# Shaping a nanobody against a cyanobacterial nucleotidyl transferase domain

The target is a polymerase nucleotidyl transferase domain-containing protein from Cyanobacteriota, or possibly one domain of it: MEGSCPPTTSTVAAIRRRKRDQRIVLLRQQASALLMDHPNAHLWLFGSWARGDWDAFSDVDLLAIAPSRGEANRLAEAVLEAGMADDVLALSDQEWQERRTGDDPYWRAIGRDALRLSQP

The starting binder is a nanobody (VHH): QVQLVETGGGLVQAGGSLRLSCAASGSSFRVYTIGWFRQAPGKEREFVATISYSSRHIYYADSVKGRFTISRDNGKNMVYLQMHSLKPEDTAIYYCAAGPGLYFRSESEVDYWGQGTQVTVSS

In silico complex, binder last:
């Protein structure tokens, strides 16, 4: 009778990595579709999904960036309306650059961990 | 732009309860974390509580934890601060605040302020 080898001790880690990668691919597809109506804007993923320490109850947290705060706000509202994220932060390009390179530990951590969901 | 208007302040005896309301208007209210700060006479404005759009990110100052509850009704564009077991030390002008993070603890992180509402707790 043929038996199969038991799974390796890293099987849980491999499953988690695949699930995270699949979620990110889906988010990038959703971002691409949504951004067709929002020129010069982009989306970033942050929080536990971006860091890799997510669980089944983790929020999807997105950052909407555009040349002006008004444009970023419109993108953020569209993201919420589409059900793509639970919370969305909106900043202009300049505001985002200032925060990710500034002194605030909260924003510096977001800037370190955020994953771009859209093409430049 | 976002406009914030606080209501519900007043005079209350120590041990009593009061509910503050913050009515938000203008575009993009949903993309802001909303919070409360307060300023006692002769002191700097201090953080009280914040709540994110989804209500999944809620934070309190240690001095109010367990006594105050922040909540949000996105259908009515309202944020509430329910205050119980009030102490004379809670006497302050309470300000509604809006900012772009999932929480904020410092005035420098606030984009928009309300006009403030006075809460006075008598002994």
């Amino acid at each position: 009778m043929e038996g199969s080898c038991p799974p390796t001790t890293s099987t849980v880690a491999a499953i988690r990595r695949r699930k995270r990668d699949q979620r990110i691919v889906l988010l990038r597809q959703q971002a691409s579709a949504l951004l067709m109506d929002h020129p010069n804007a982009h989306l970033w993923l942050f929080g536990s999904w971006a860091r890799g320490d997510w669980d089944a109850f983790s929020d999807v947290d997105l950052l909407a960036i555009a040349p002006s705060r008004g444009e970023a706000n419109r993108l953020a509202e569209a993201v919420l309306e589409a059900g793509m994220a639970d919370d969305v932060l909106a900043l202009s390009d300049q505001e985002w650059q200032e925060r990710r390179t500034g002194d605030d530990p909260y924003w510096r951590a977001i800037g370190r961990d955020a994953l771009r969901l859209s093409q430049p | 732009q976002v406009q914030l208007v606080e209501t519900g302040g007043g005079l209350v005896q120590a041990g009593g309860s009061l509910r503050l309301s913050c009515a938000a208007s203008g575009s993009s209210f949903r993309v802001y974390t909303i919070g409360w700060f307060r300023q006692a006479p002769g002191k700097e404005r201090e953080f009280v509580a914040t709540i994110s759009y989804s209500s999944r990110h809620i934070y309190y100052a240690d001095s109010v934890k367990g006594r105050f509850t922040i909540s949000r009704d996105n259908g009515k564009n309202m944020v509430y601060l329910q205050m119980h077991s009030l102490k004379p030390e809670d006497t302050a002008i309470y300000y509604c605040a809006a900012g772009p993070g999932l929480y904020f603890r410092s005035e420098s992180e606030v984009d928009y302020w309300g006009q403030g509402t006075q809460v006075t707790v008598s002994s």

The site on the target includes a helix bearing Asn73 and Glu77, acidic loops around Asp59 and Asp87, a strand bearing Leu89 and Leu91, and the stretch from Asp104 to Trp107. The nanobody's CDR1 loop meets the helix, CDR2 faces the acidic loops, and CDR3 covers the rest. Residues are numbered sequentially along each chain, without an antibody scheme.

All structures and outcomes here are computed, and none has been checked by experiment. Each variant is built on the best design so far, called the template, and compared with it.

## The acidic loops and the surface near Phe46

Binder Arg56 forms a salt bridge with target Asp59, and binder Tyr103 rests against target Tyr106. How do Arg56Lys and Tyr103Phe alter the way the binder recognises the target?

Predicted recognition is about the same, so the template stays. Lys56 pairs with both Asp59 and Asp86, Phe103 still meets Tyr106, and binder His57 loses its hydrogen bond to Asp59. Keeping the charge and the ring probably preserves what these positions contribute.

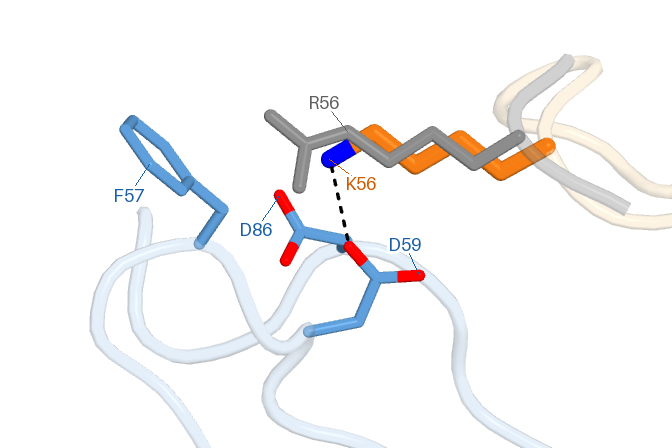
Arg56Lys beside target Phe57, Asp59 and Asp86, with the old side chain gray, the new one orange and target residues blue. Each close-up shows one of several predicted models, with close polar atoms joined by dashes; some don't hold up in repeat predictions, and the text doesn't count them.

Binder Tyr53 touches target Leu80, while binder Ser54 touches Asp86 and hydrogen-bonds to Asp87. Would Tyr53Thr with Ser54Phe hurt the binder's grip?

Yes, binding is predicted to weaken. Thr53 bonds to Asp87 and the Val88 backbone, and Phe54 takes over the Leu80 contact. Losing the serine hydroxyl may outweigh these gains, though either change could be responsible.

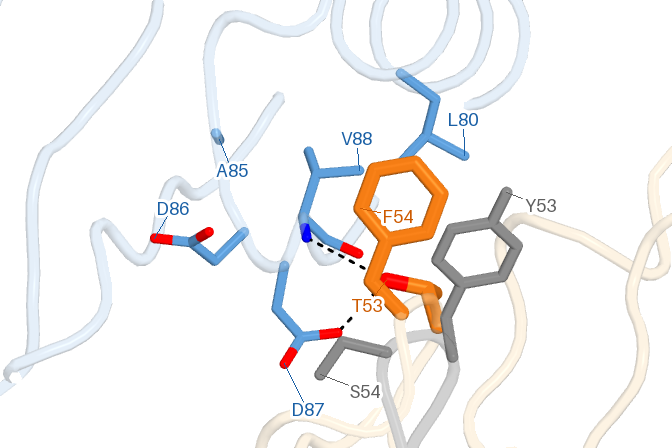
Tyr53Thr and Ser54Phe with target Leu80, Asp86, Asp87 and Val88.

Binder Leu102 sits among target Phe46, Asp87 and Leu89, and Tyr53 still leans on Leu80. What is the predicted outcome of Tyr53Phe with Leu102Trp?

Modelled binding improves, and this variant becomes the template. Trp102 keeps the leucine's contacts and adds packing against Val88 and Tyr106, while Phe53 leaves Leu80. Binder Arg105 also gains a salt bridge to target Asp104. The broad indole plausibly fills this surface better, although the two changes are not tested separately.

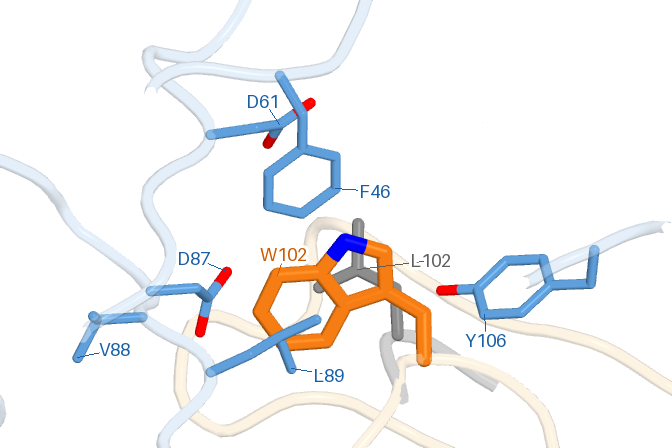
Leu102Trp with target Phe46, Asp87, Val88, Leu89 and Tyr106.

Binder Phe53 holds target Asp87 through its backbone, and Arg56 now pairs with Asp59 and Asp86. Imagine changing only these two, by Phe53Leu and Arg56His. How would affinity compare?

Predicted affinity is comparable, and neither change is kept. Leu53 reaches Leu80, while His56 trades the salt bridges for a hydrogen bond to Asp59. The effects may cancel, or both positions may simply be tolerant.

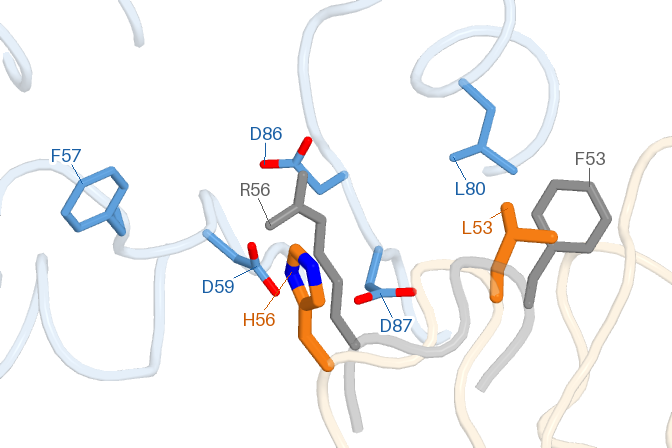
Phe53Leu and Arg56His with target Asp59, Leu80, Asp86 and Asp87.

Binder Gly101 only grazes target Leu89, Tyr106 and Trp107. How does Gly101Arg alter recognition?

Modelled recognition is essentially unchanged, so glycine stays. Arg101 bridges to Asp104 and lies against Tyr106 and Trp107, while binder Arg105 loses its packing on Asp104. A second arginine may add little because that acid already has a partner.

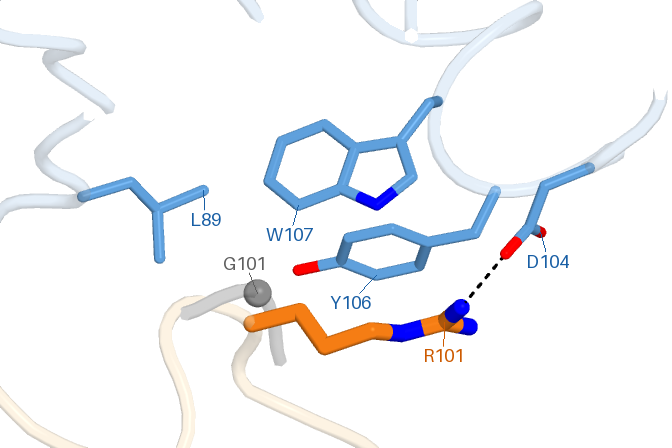
Gly101Arg with target Leu89, Asp104, Tyr106 and Trp107.

## Asp87, the Glu77 helix and their surroundings

Binder Ser52 hydrogen-bonds to target Asp87. Would Ser52Asn loosen the binder's hold?

Yes, the prediction is weaker binding. Asn52 still bonds to Asp87, but neighbouring Phe53 loses its backbone bond to that residue, and Ser54 comes away from Asp86. The longer side chain seems to disturb a closely fitted loop.

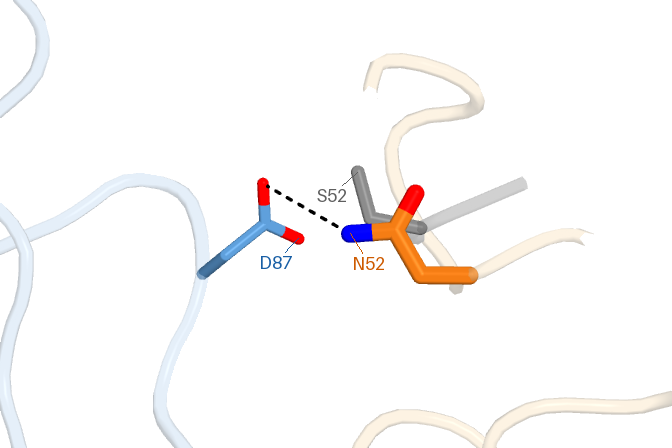
Ser52Asn beside target Asp87.

Binder Ser28 touches target Asn73 and hydrogen-bonds to Glu77. In CDR3, Gly101 makes only glancing contact and Tyr103 rests on target Tyr106. What comes of combining Ser28Asp, Gly101Ser and Tyr103Leu?

Predicted binding is reduced. Asp28 replaces the hydrogen bonds with a negative charge close to Glu77, Ser101 adds little, and Leu103 still meets Tyr106. Repulsion is a likely contributor, but binder Arg56 and Arg105 each lose a salt bridge too.

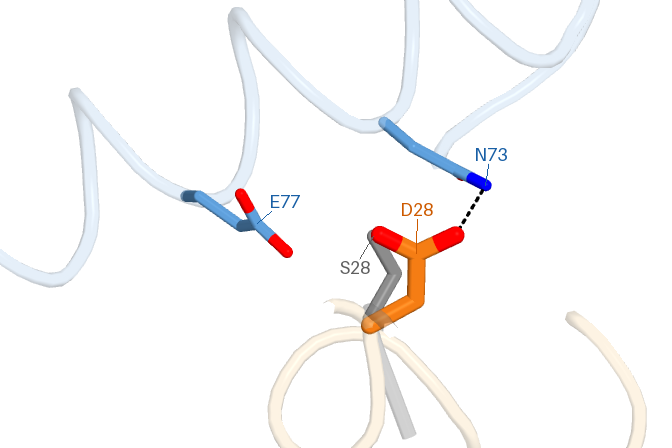
Ser28Asp with target Asn73 and Glu77.

Binder Phe53 and Ser54 both bond to target Asp87 through their backbones, and the serine adds its hydroxyl. Picture the template with Phe53His and Ser54Thr. How would its affinity compare?

Expected affinity is far lower. The binder can no longer be placed reliably on the target, so there are no contacts to explain the result. Threonine's extra methyl might crowd the loop, but the histidine could equally be at fault.

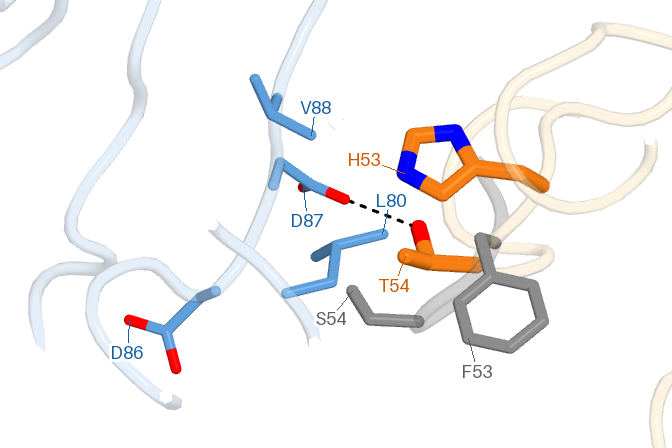
Phe53His and Ser54Thr with target Leu80, Asp86, Asp87 and Val88.

Binder Ser52 bonds to target Asp87, and Trp102 spans the target surface from Phe46 to Tyr106. How do Ser52His and Trp102Phe affect recognition?

Predicted recognition worsens greatly, and again no trustworthy bound arrangement emerges. A bulky residue at 52 and a smaller ring at 102 may weaken two anchors at once.

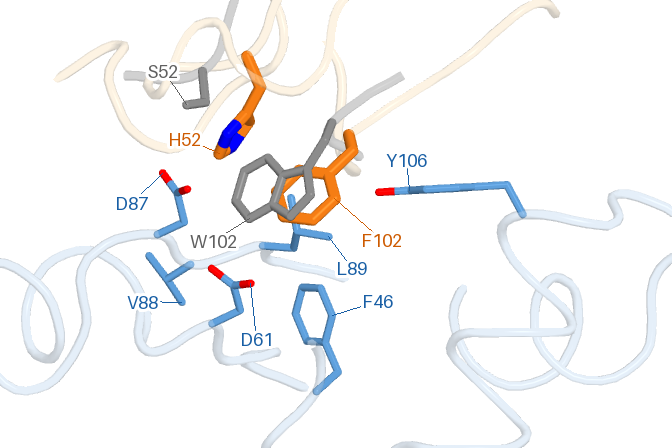
Ser52His and Trp102Phe with target Phe46, Asp87, Leu89 and Tyr106.

## The Leu89 strand and the Asp104 region

Binder Pro100 touches only target Leu91. Would Pro100Val hurt the binder's grip?

No, it is predicted to improve it, and Val100 enters the template. Valine contacts Leu89, Leu91 and Trp107, and binder His57 gains a contact with Asp87. A compact, branched hydrocarbon appears to suit this hydrophobic patch, and removing proline may also free the backbone.

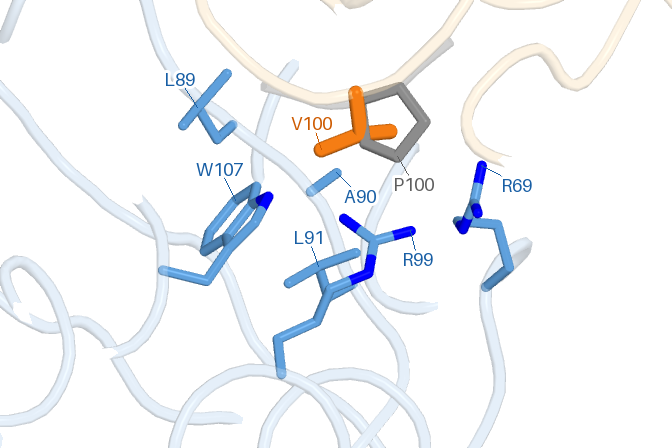
Pro100Val with target Leu89, Leu91, Arg99 and Trp107.

Binder Arg56 lies against target Asp59 and pairs with Asp86. Binder Arg105 pairs with target Asp104, which also has the binder's like-charged Glu109 nearby. What is the outcome of Arg56Phe, Arg105Tyr and Glu109Arg together?

Computed binding improves, and all three changes are carried forward. Phe56 rests on Asp59, and Tyr105 on Asp104 and Pro105. Arg109 bridges to Asp104 and touches Trp107, though it also meets the target's positive Arg99. Binder Trp102 gains a hydrogen bond to Asp61. Turning repulsion into attraction at Asp104 is a plausible reason, but no single change can be credited.

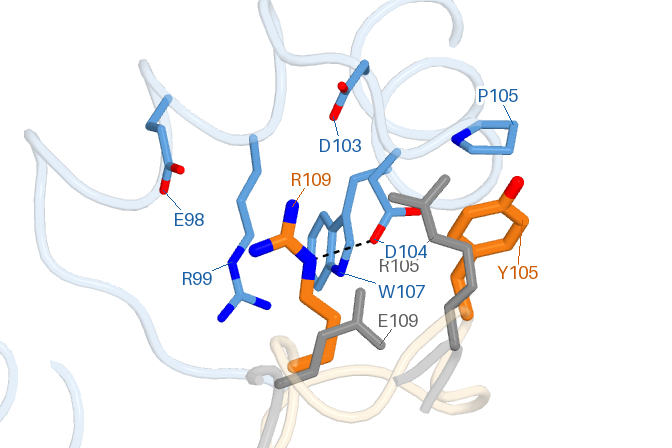
Arg105Tyr and Glu109Arg with target Arg99, Asp104, Pro105 and Trp107.

Binder Val100 sits against target Leu89, Leu91 and Trp107, and Tyr105 covers Asp104 and Pro105. Suppose a variant differs only by Val100Trp and Tyr105Leu. How would its affinity compare?

Predicted affinity is far below the template's. Trp100 keeps Leu91 but trades Leu89 and Trp107 for the charged Arg69, Glu95 and Arg99, while Leu105 finds no lasting contact. The indole may be too large for the patch, and losing the tyrosine may add to the cost.

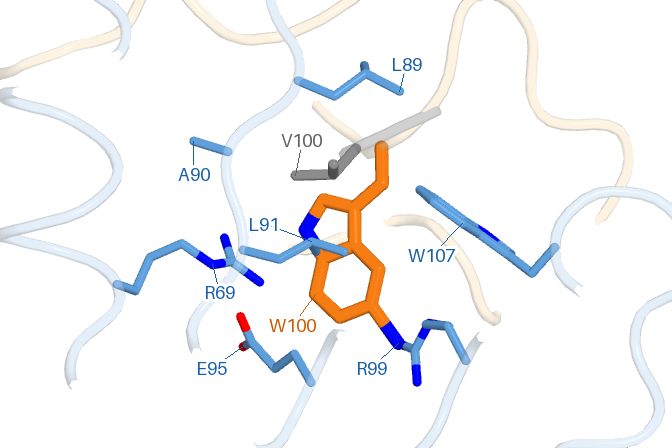
Val100Trp with target Arg69, Leu89, Leu91, Glu95, Arg99 and Trp107.

Binder Ser52 bonds to target Asp87, Trp102 packs broadly and bonds to Asp61, and Tyr105 lies over Asp104 and Pro105. How do Ser52Gly, Trp102Leu and Tyr105Asn alter recognition?

It worsens sharply in the prediction. Gly52 and Asn105 hold nothing consistently, and Leu102 gives up Val88, Leu89 and the Asp61 bond. Shrinking all three side chains probably removes too much of the interface.

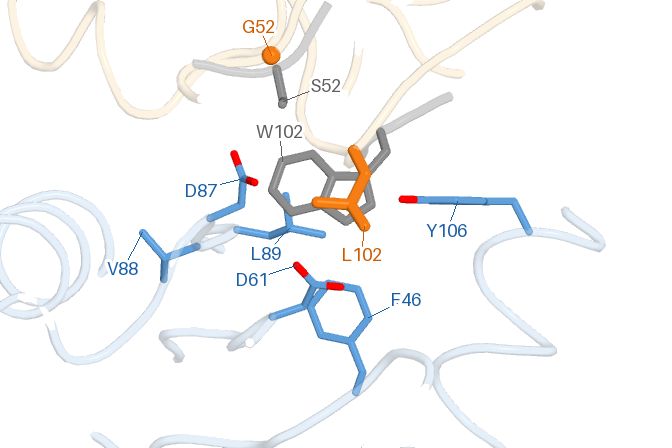
Ser52Gly and Trp102Leu with target Phe46, Asp61, Asp87, Val88 and Leu89.

Binder Thr33 only brushes target Leu89. Would Thr33Leu weaken the binder's hold?

Yes, predicted binding falls steeply. Leu33 makes no stable contact, while binder Trp102 loses its Asp61 bond and Arg109 its packing on Asp104. Contacts at 33 itself do not explain so large a drop; the threonine may help support CDR3.

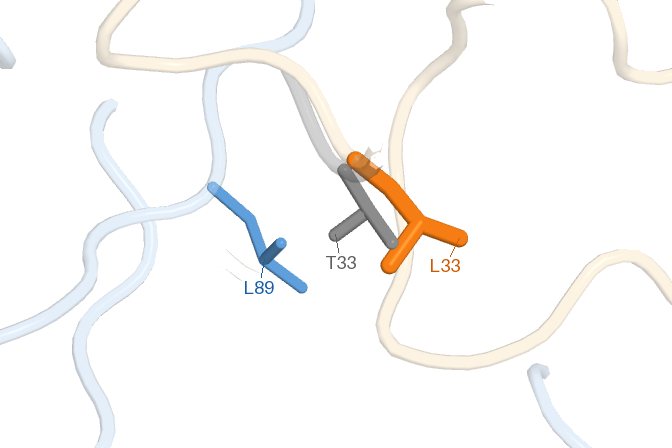
Thr33Leu beside target Leu89.

Binder Trp102 contacts target Phe46, Asp87, Val88 and Leu89 and hydrogen-bonds to Asp61. What is the binding outcome of Trp102Lys?

The prediction is a reduction. Lys102 forms a salt bridge with Asp61 and keeps Phe46, but no longer packs from Asp87 to Leu89. Broad ring contact seems to be worth more here than a charge pair.

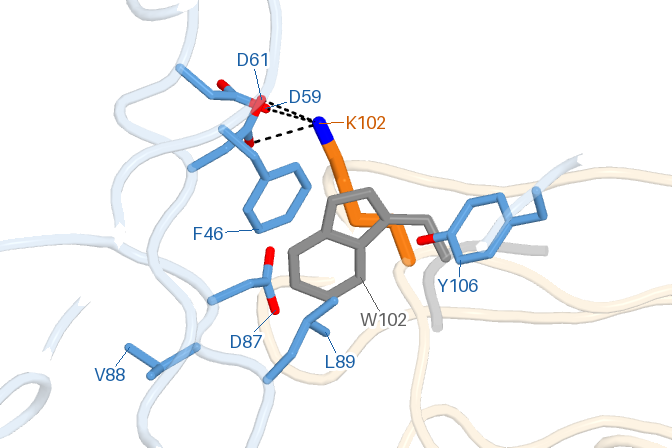
Trp102Lys with target Phe46, Asp61, Asp87, Val88 and Leu89.

## Across the site, from Asn73 to Asp87

Binder Val31 touches target Asn73, Ala76 and Glu77, Val100 occupies the hydrophobic patch, and Arg109 pairs with Asp104. Imagine Val31Thr, Val100Gln and Arg109Gly together. How would affinity compare?

Modelled affinity is much lower. Thr31 gains a hydrogen bond to Asn73 and Gln100 one to the Ala90 backbone, but neither position 100 nor 109 now reaches Trp107, and the Asp104 salt bridge is gone. The new polar bonds apparently cannot repay those losses.

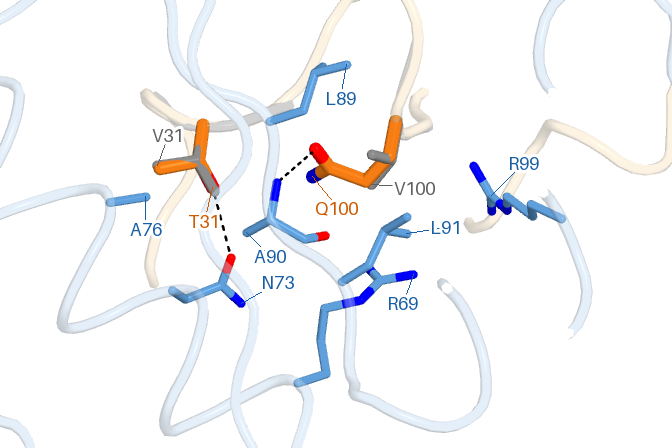
Val31Thr and Val100Gln with target Asn73, Ala76, Leu89, Ala90 and Leu91.

Binder Ser54 touches target Asp86 and holds Asp87 by both backbone and hydroxyl. How does Ser54Arg alter recognition of this acidic loop?

Predicted recognition is far worse. Arg54 lies against both aspartates and keeps the backbone bond, but loses the side-chain bond and forms no salt bridge. Binder Trp102 also loses its Asp61 bond. A small, precisely placed hydroxyl appears to matter more than opposite charge.

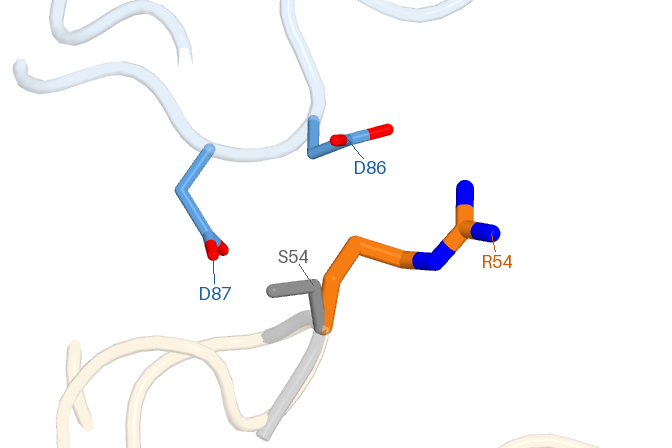
Ser54Arg with target Asp86 and Asp87.

Binder Val31 rests on the target helix at Asn73, Ala76 and Glu77. Would Val31Ile hurt the grip?

No, binding is expected to hold steady, and the template keeps valine. Ile31 retains Ala76 and Glu77 but leaves Asn73, which suggests room for an extra carbon without any reward for it.

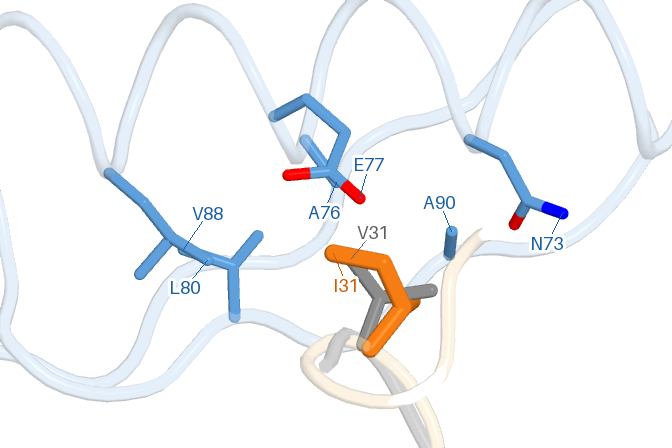
Val31Ile with target Asn73, Ala76, Glu77 and Leu80.

## The interface as a whole

The best design carries Tyr53Phe, Arg56Phe, Pro100Val, Leu102Trp, Arg105Tyr and Glu109Arg. Its interface is modelled with confidence, and it is predicted to bind far better than the starting nanobody.

Its sequence is: QVQLVETGGGLVQAGGSLRLSCAASGSSFRVYTIGWFRQAPGKEREFVATISFSSFHIYYADSVKGRFTISRDNGKNMVYLQMHSLKPEDTAIYYCAAGVGWYFYSESRVDYWGQGTQVTVSS

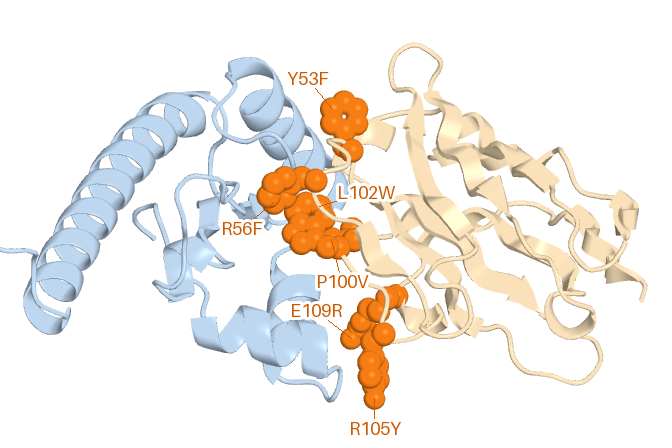
The final complex, with the target pale blue, the binder pale orange and side chains that differ from the start as orange spheres.

The predictions favor a closely fitted CDR2 around target Asp87, with small hydroxyl-bearing serines at binder positions 52 and 54. Every variant that replaces either one fares worse. Positions 53 and 56 seem more permissive, and 56 need not be positive despite its acidic neighbours.

In CDR3 they favor a large aromatic at 102, where tryptophan both packs widely and bonds to target Asp61, and a compact hydrophobe at 100 against Leu89, Leu91 and Trp107. Tyr105 and Arg109 appear to suit the Asp104 region, though the evidence comes from combined changes. In CDR1 they favor keeping Thr33, with valine or isoleucine at 31.

The same predictions argue against bulk at 52 or 54 and lysine at 102, and less firmly against an acid facing target Glu77 or a large or polar residue at 100. On this target, they suggest putting side-chain size and fit ahead of an added salt bridge or hydrogen bond.